# Antibody Fv mutants against a bacterial HTH cro/C1-type domain-containing protein

Target, the HTH cro/C1-type domain-containing protein: MGLILKNRLKELRARDGINQTELAKLTGVSRQTISLIERGEYTPSVIIAMKVSQVFKESLENVFSLVSTEE

Starting Fv, numbered sequentially along each chain: VH: EVKLLESGPGLVAPSESLSITCTISGFSLTNSAVSWIRQPPGKGLEWLGVIRGSGSKIFNSLFKSRLSITRDNSKSQVFLEMDSLQTDDTAMYYCAKSNADIGFDYWGQGTSVTVSS VL: EIVMTQSPKFMSTSIGDRVNITCKATQNIEDDVTWYQQKPGQSPQALIFLASKRVTGVPARFTGSGSGTDFTLTINNVKSEDLADYFCLQDYNGPRTFGSGTKLEIK

Predicted complex (target, then binder):
Amino acid sequence: MGLILKNRLKELRARDGINQTELAKLTGVSRQTISLIERGEYTPSVIIAMKVSQVFKESLENVFSLVSTEE
Amino acid sequence: EVKLLESGPGLVAPSESLSITCTISGFSLTNSAVSWIRQPPGKGLEWLGVIRGSGSKIFNSLFKSRLSITRDNSKSQVFLEMDSLQTDDTAMYYCAKSNADIGFDYWGQGTSVTVSS
Amino acid sequence: EIVMTQSPKFMSTSIGDRVNITCKATQNIEDDVTWYQQKPGQSPQALIFLASKRVTGVPARFTGSGSGTDFTLTINNVKSEDLADYFCLQDYNGPRTFGSGTKLEIK
């Protein structure tokens, strides 16, 4: 069973006019880490995911979702 | 096609208020941030403020006391109001769409505002 | 406020030449620089973002370089259609600020 963590970071950054550098500063990670999360190449800790969601004032489930790759 | 178009009064007397309308098409105001930017003659561009997709706003602290930014999503319009104009508020005024990576990816053509007696 | 010092203010060049336009920031802004072109009577258009990445559709003769405080837009093999104003934007912190602009003329 394969699971992929999808996210709305790029969409929400456009909505709020926040670049990767600003999101990184607000969440306490590097810009590279934000880029990896956006591309699905890094699964953030629950703490980082919650901080990201709080920046956008969205629930965790509105920002991140699990999708199965096996269908 | 994404477009932004500014419409303003052209000439404003000192101490009066400025109102400029930015009409957008090709994107939704609830999904994108829109900024106001001005350029005085012979000087650099100045960022005035932004209204985000959520409706929240951030203003440049240099202008905060005189600015209001509002929008009408159903008409696809963003409004800039500035109070207590002085002659040094003479400028070309732009609205611009934010992009997640590029900064401001689409700009209006600008509207010229002259503050003169 | 982060000040972006742009030079030159004005440049006259010939078709085929190489042109360098610089922006210097008053503090480290990593690579959060966007370069814009504004042709006469037109809206600004982004050329380069994140200091060195070319916006889709921008000709390869436009390149960006630099990081930290010193940034350069290079136009190789200048063409007549490159007649425009050029300016940088810092997108790092605080109120967004712009370079003062460079008017490029073609002889």

All structures and binding effects described here were computed by a model, and none was measured.

## 1. VH F104M

Predicted affinity fell with VH F104M, compared with the starting Fv, which served as the first reference. Neither Phe104 in CDR-H3 nor its replacement made steady contact with the target, so the contacts did not explain the loss. The aromatic ring may have supported the loop or the pairing of VH with VL better than a flexible methionine could.

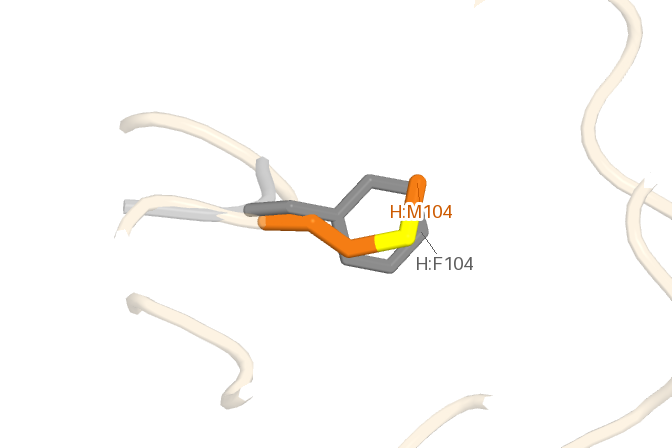
VH F104M, with the old side chain in gray and the new one in orange; target residues, blue in the close-ups, are too distant to appear here. In every panel, a dashed line is a polar contact in that particular model; the text goes by what most predictions agree on, which may be fewer bonds.

## 2. VH D101E

VH D101E caused a large fall in predicted affinity. In the reference, Asp101 of CDR-H3 formed salt bridges with target Lys10 and Arg13, which lie on the same face of a helix. The mutant could not be placed reliably on the target. Glutamate kept the negative charge but added a methylene group, which suggested that the position of the carboxylate mattered.

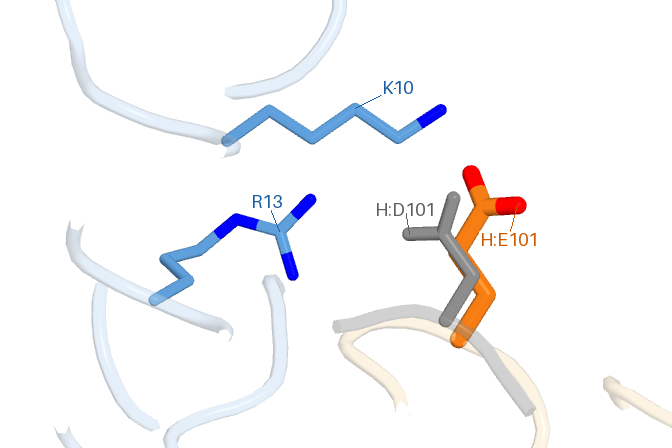
VH D101E beside target Lys10 and Arg13.

## 3. VH T30L + G53Y

With VH T30L + G53Y, predicted affinity dropped sharply. Thr30 in CDR-H1 had only grazed target Arg15, whereas Gly53 in CDR-H2 had made a backbone-to-backbone hydrogen bond with it. The model found no convincing complex for the mutant. A tyrosine ring could have obstructed that close backbone approach, but its effect could not be separated from that of the leucine.

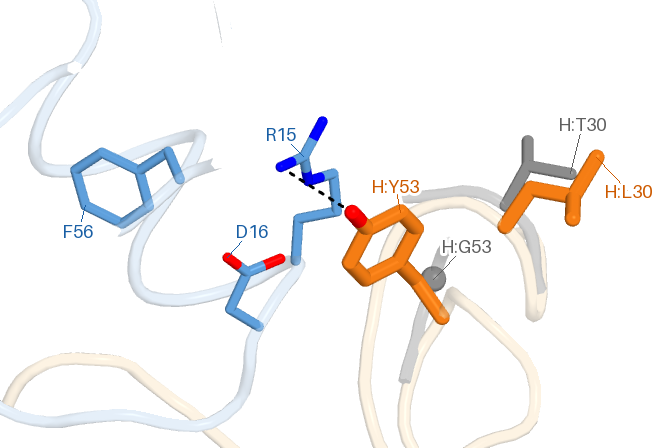
VH T30L + G53Y with target Arg15, Asp16 and Phe56.

## 4. VH D101G

Predicted affinity fell steeply for VH D101G. Glycine removed the side chain that had paired with target Lys10 and Arg13, and no dependable binding mode remained. Losing the charge pairing was the simplest explanation, although glycine could also have made CDR-H3 more flexible.

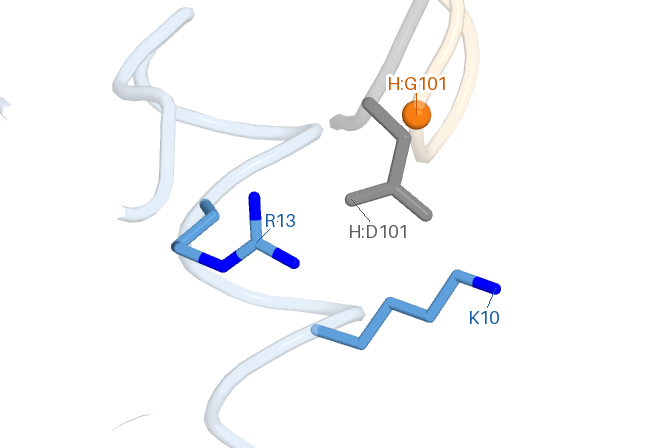
VH D101G overlaid on the reference pose, near target Lys10 and Arg13.

## 5. VH N31S + D101E

The combination VH N31S + D101E lowered predicted affinity. Asn31 in CDR-H1 had only brushed target Ala14 and Arg15, while Ser31 made a backbone-to-backbone hydrogen bond with Arg15. VH Glu101 formed a salt bridge with target Lys10 but missed Arg13.

The fall was smaller than with D101E alone, so N31S appeared to cushion it. Since the new bond involved the main chain, the smaller serine may have helped by letting CDR-H1 settle closer to the target.

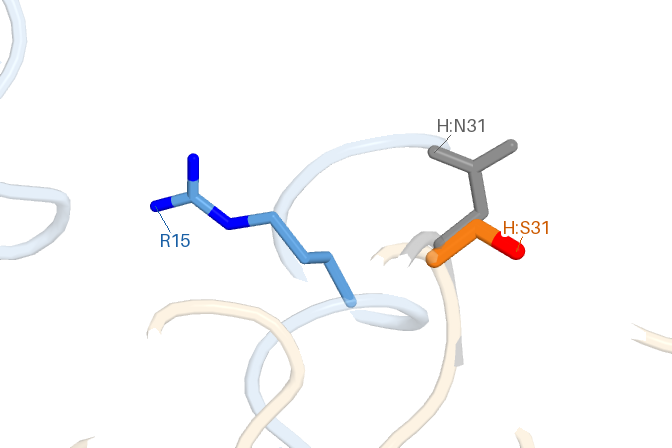
The VH N31S mutation next to target Arg15.

## 6. VL E30L

VL E30L raised predicted affinity, and this mutant became the reference. Position 30 in CDR-L1 made only marginal contact with target Thr21, whether it held glutamate or leucine. The new contact appeared nearby, where VL Asp32 gained a salt bridge with target Arg31, already a partner of VL Asp31.

The benefit therefore seemed indirect. Removing the first of three consecutive acidic side chains may have eased repulsion within the loop and let Asp32 turn toward the arginine.

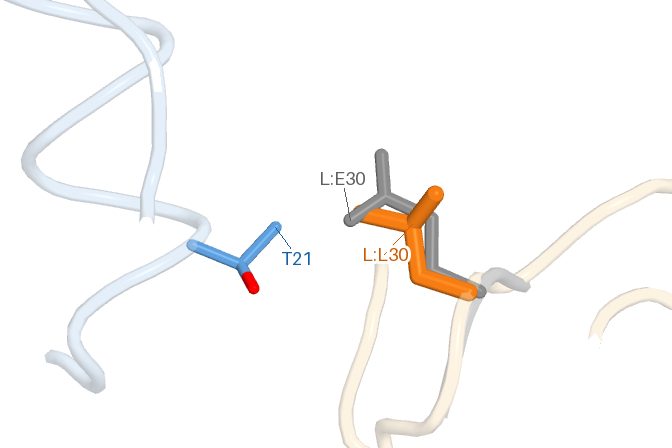
VL E30L near target Thr21.

## 7. VH N31V + VL D32M

Against the new reference, VH N31V + VL D32M brought a large drop in predicted affinity. VH Asn31 had lain at the fringe of target Ala14 and Arg15. VL Asp32 had done much more, hydrogen bonding to and packing against target Thr21 while pairing with Arg31. The mutant had no reliable modelled pose. Methionine could not supply those polar interactions and was the likelier cause, though the branched valine may have contributed.

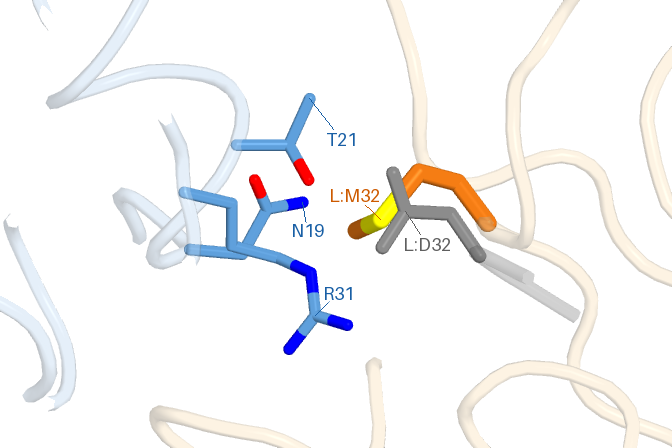
The VL D32M mutation with target Asn19, Thr21 and Arg31.

## 8. VH D101N

Predicted affinity was far lower with VH D101N. Asparagine retained a hydrogen bond to target Arg13, but the salt bridges with Lys10 and Arg13 were gone. Because asparagine is nearly the same size and shape as aspartate, this was a fairly clean test of charge. Together with the glutamate and glycine mutants, it suggested that the site needed both a negative charge and a short reach.

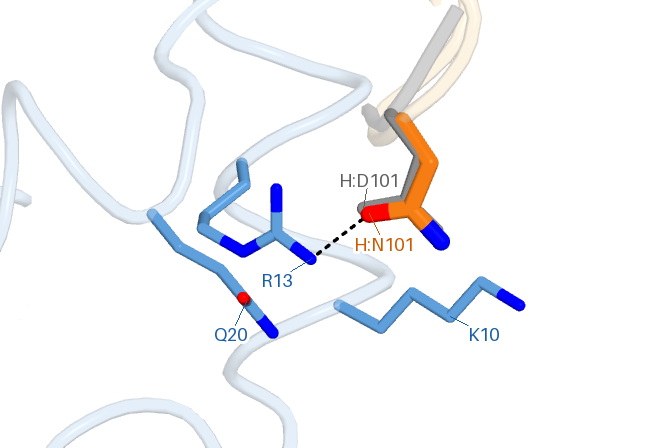
VH D101N with target Lys10, Arg13 and Gln20.

## 9. VH G53S + VL D91R

VH G53S + VL D91R sent predicted affinity down sharply. VH Gly53 had bonded to the backbone of target Arg15, and VL Asp91 in CDR-L3 had hydrogen bonded to target Asn19 through both backbone and side chain. The model could not settle on a complex for the mutant. A long, positive arginine was probably a poor substitute for a short hydrogen-bond acceptor, and even serine might have crowded VH position 53. Either mutation could have been responsible.

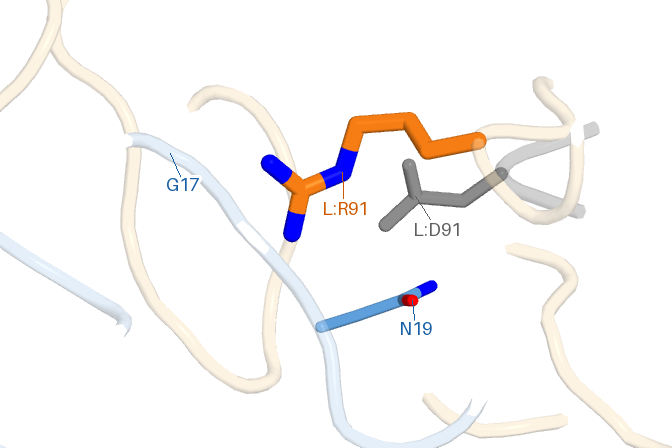
The VL D91R mutation overlaid on the reference pose, with target Gly17 and Asn19.

## 10. VH R52Y

A large fall in predicted affinity followed VH R52Y. Arg52 in CDR-H2 had rested against target Asp16 and hydrogen bonded to its backbone, at the end of a helix. With tyrosine, no trustworthy pose emerged. Helix ends expose backbone carbonyls that suit a flexible, positively charged donor, and a rigid neutral ring probably could not serve them in the same way.

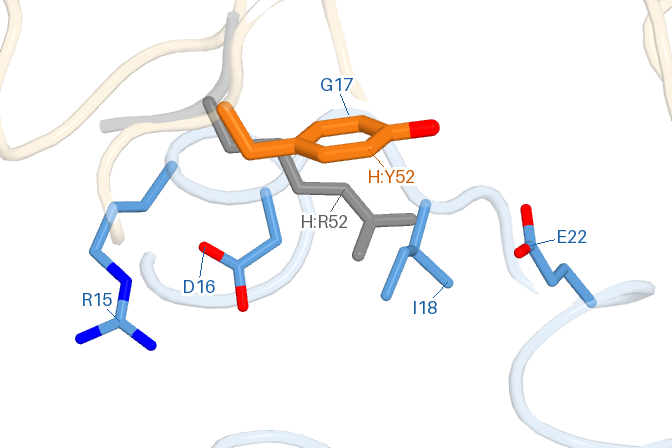
VH R52Y overlaid on the reference pose, with target Arg15, Asp16, Gly17, Ile18 and Glu22.

## 11. VH T30W + R52Y

Predicted affinity also fell heavily for VH T30W + R52Y. The mutant replaced the light touch of Thr30 on target Arg15 with a bulky tryptophan and again removed the arginine that had held target Asp16. Its placement on the target was uncertain. Since R52Y alone had caused a large loss, the result showed only that tryptophan did not rescue it.

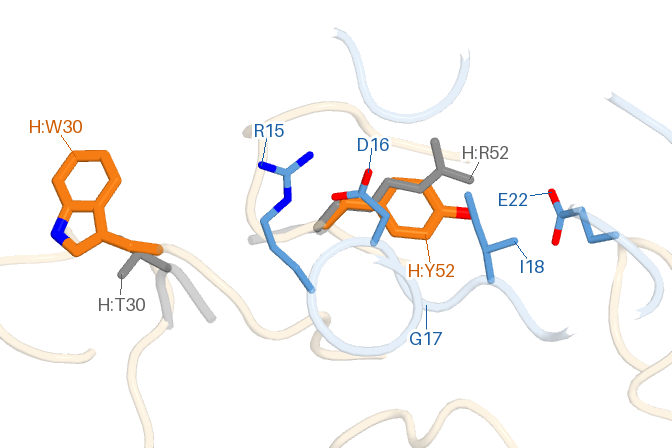
VH T30W + R52Y overlaid on the reference pose, with target Arg15, Asp16, Gly17, Ile18 and Glu22.

## 12. VH D101E + VL L30V

For VH D101E + VL L30V, predicted affinity ended far below the reference. VH Asp101 had paired with target Lys10 and Arg13, while VL Leu30 had merely skimmed Thr21. No credible complex was modelled. D101E had been enough to do this in the starting Fv, so little could be concluded about valine at VL position 30.

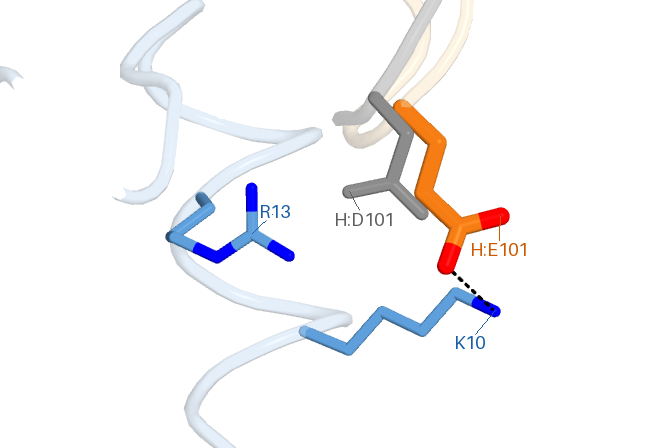
The VH D101E mutation facing target Lys10 and Arg13.

## 13. VH N31S + S98M

Predicted affinity rose with VH N31S + S98M, which joined VL E30L in the reference. Ser31 again replaced the faint contacts of asparagine with a backbone-to-backbone hydrogen bond to target Arg15. In CDR-H3, Ser98 had hardly reached target Gly17, whereas the longer Met98 packed against it. A glycine leaves its backbone exposed, which may have given the flexible, nonpolar methionine a surface to lie on.

The gain came even though VL Asp32 stopped packing against target Thr21. Mutant 5 hinted that Ser31 helped, but neither mutation was tested alone, so the credit belonged to the pair.

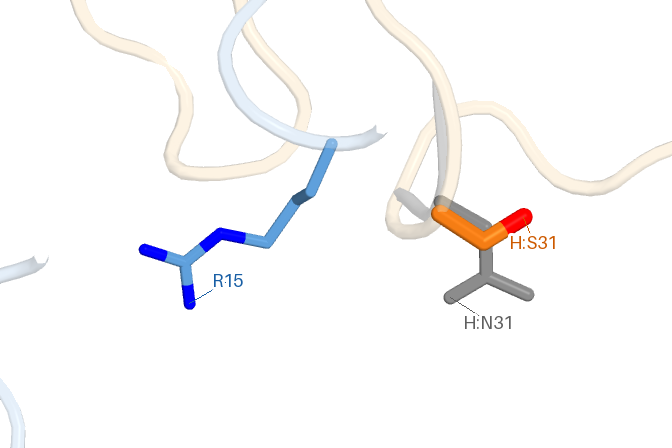
The VH N31S mutation alongside target Arg15.

## 14. VL N93D + P95Q

VL N93D + P95Q cut predicted affinity by a large margin. In CDR-L3, Asp93 stayed as peripheral to target Lys25 as Asn93 had been, forming no salt bridge despite its charge. Position 95 made no steady target contact before or after. However, VL Asp91 lost a hydrogen bond to target Asn19. Removing the proline may have altered the loop's shape, although the added negative charge could also have disturbed it.

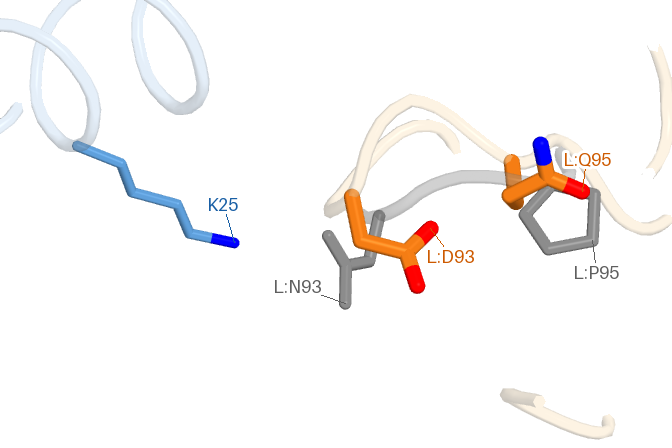
VL N93D + P95Q near target Lys25.

## 15. VH A100P + VL Y92E

With VH A100P + VL Y92E, predicted affinity fell a long way. In CDR-H3, Pro100 preserved the alanine's backbone hydrogen bond to target Arg13 and its packing on Arg13 and Ala14, and it also touched Lys10. In CDR-L3, Tyr92 had packed against target Thr21 and Lys25 and made a backbone hydrogen bond with Lys25. Glu92 still packed on Thr21, but exchanged the Lys25 contacts for a salt bridge.

An exposed salt bridge may have been poor compensation for an aromatic ring lying along the lysine. Strain from the proline remained another possible cause.

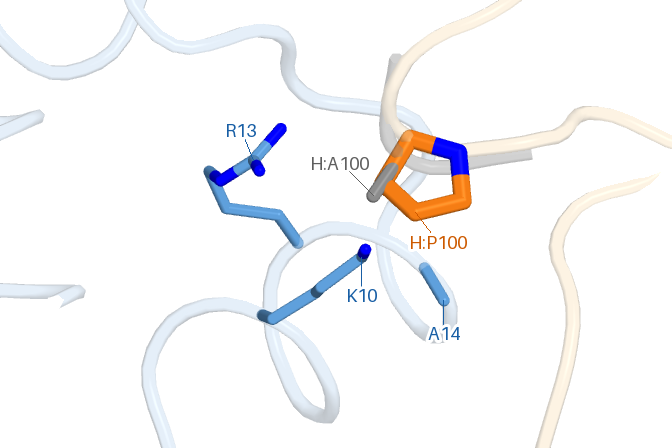
The VH A100P mutation against target Lys10, Arg13 and Ala14.

## 16. VH S32A

VH S32A left predicted affinity essentially unchanged, and the reference kept its serine. Both residues at this CDR-H1 position made only glancing contact with target Ala14 and Arg15, so the hydroxyl appeared to contribute little.

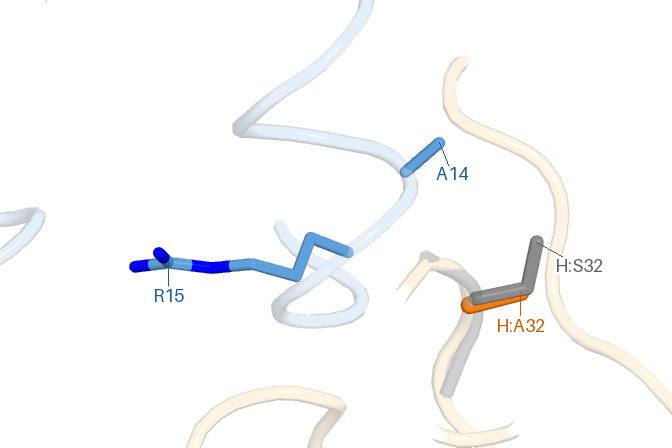
VH S32A near target Ala14 and Arg15.

## 17. VH D101E

On the current reference, VH D101E lowered predicted affinity. Glu101 kept the salt bridge with target Lys10 and lost the one with Arg13, just as in mutant 5. Both glutamate mutants carrying VH Ser31 retained a pose and suffered less than those with Asn31. The added backbone bond to target Arg15 may have steadied the complex, but aspartate was preferred in every background.

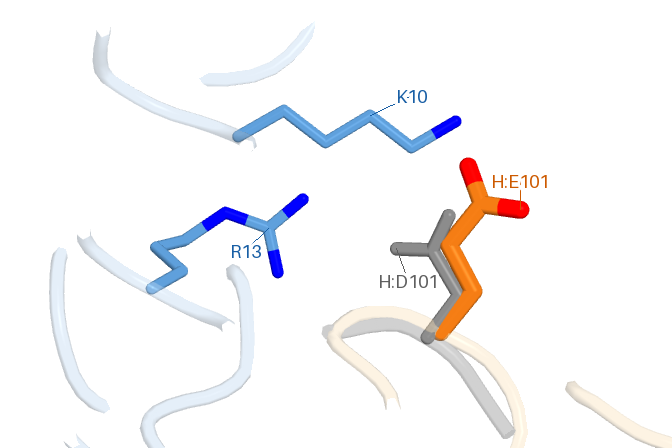
VH D101E shown with target Lys10 and Arg13.

## The best design and what the target wants

The best design was mutant 13, carrying VH N31S + S98M and VL E30L. Its predicted affinity was far above that of the starting Fv, and its interface was modelled with confidence.

Final Fv: VH: EVKLLESGPGLVAPSESLSITCTISGFSLTSSAVSWIRQPPGKGLEWLGVIRGSGSKIFNSLFKSRLSITRDNSKSQVFLEMDSLQTDDTAMYYCAKMNADIGFDYWGQGTSVTVSS VL: EIVMTQSPKFMSTSIGDRVNITCKATQNILDDVTWYQQKPGQSPQALIFLASKRVTGVPARFTGSGSGTDFTLTINNVKSEDLADYFCLQDYNGPRTFGSGTKLEIK

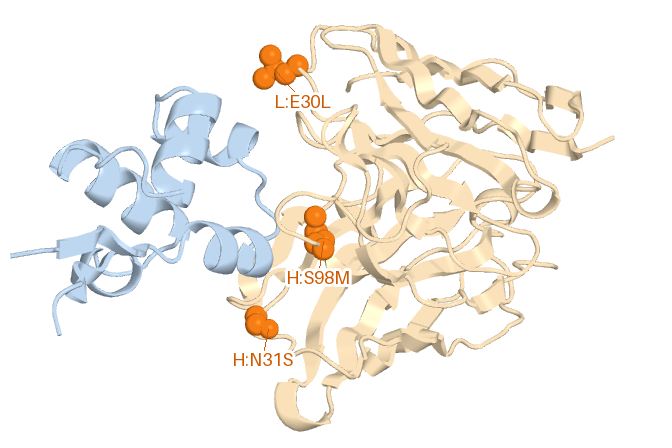
The final complex, with the target in pale blue, the Fv in pale orange and the side chains that differ from the start as orange spheres.

The predictions most clearly favored a short, negative side chain at VH 101, facing target Lys10 and Arg13, and an arginine at VH 52, against Asp16. Around the same helix end, they favored small residues able to bring the antibody backbone close. VH Ser31, Ala33 and Gly53 bonded to the backbone of target Arg15, Ala33 also to Ala14, and VH Ala100 to Arg13. The flexible, nonpolar VH Met98 covered target Gly17.

On the VL side, the favored design placed Asp31 and Asp32 against target Arg31, with Asp32 also bonding to Thr21 and a neutral leucine at position 30. VL Asp91 held target Asn19, and the ring of VL Tyr92 lay on Thr21 and Lys25. VL Arg96, never mutated, began in a salt bridge with target Glu22 and ended bonded to the Gly17 backbone.

The predictions argued against lengthening, neutralizing or removing the VH Asp101 side chain, and against putting tyrosine at VH 52 or methionine at VH 104. Less certainly, because those mutations came in pairs, they disfavored replacing VH Gly53 or VL Asp32, Asp91, Tyr92 and Pro95. The gains came from changing residues that had only grazed the target while leaving the central polar contacts in place.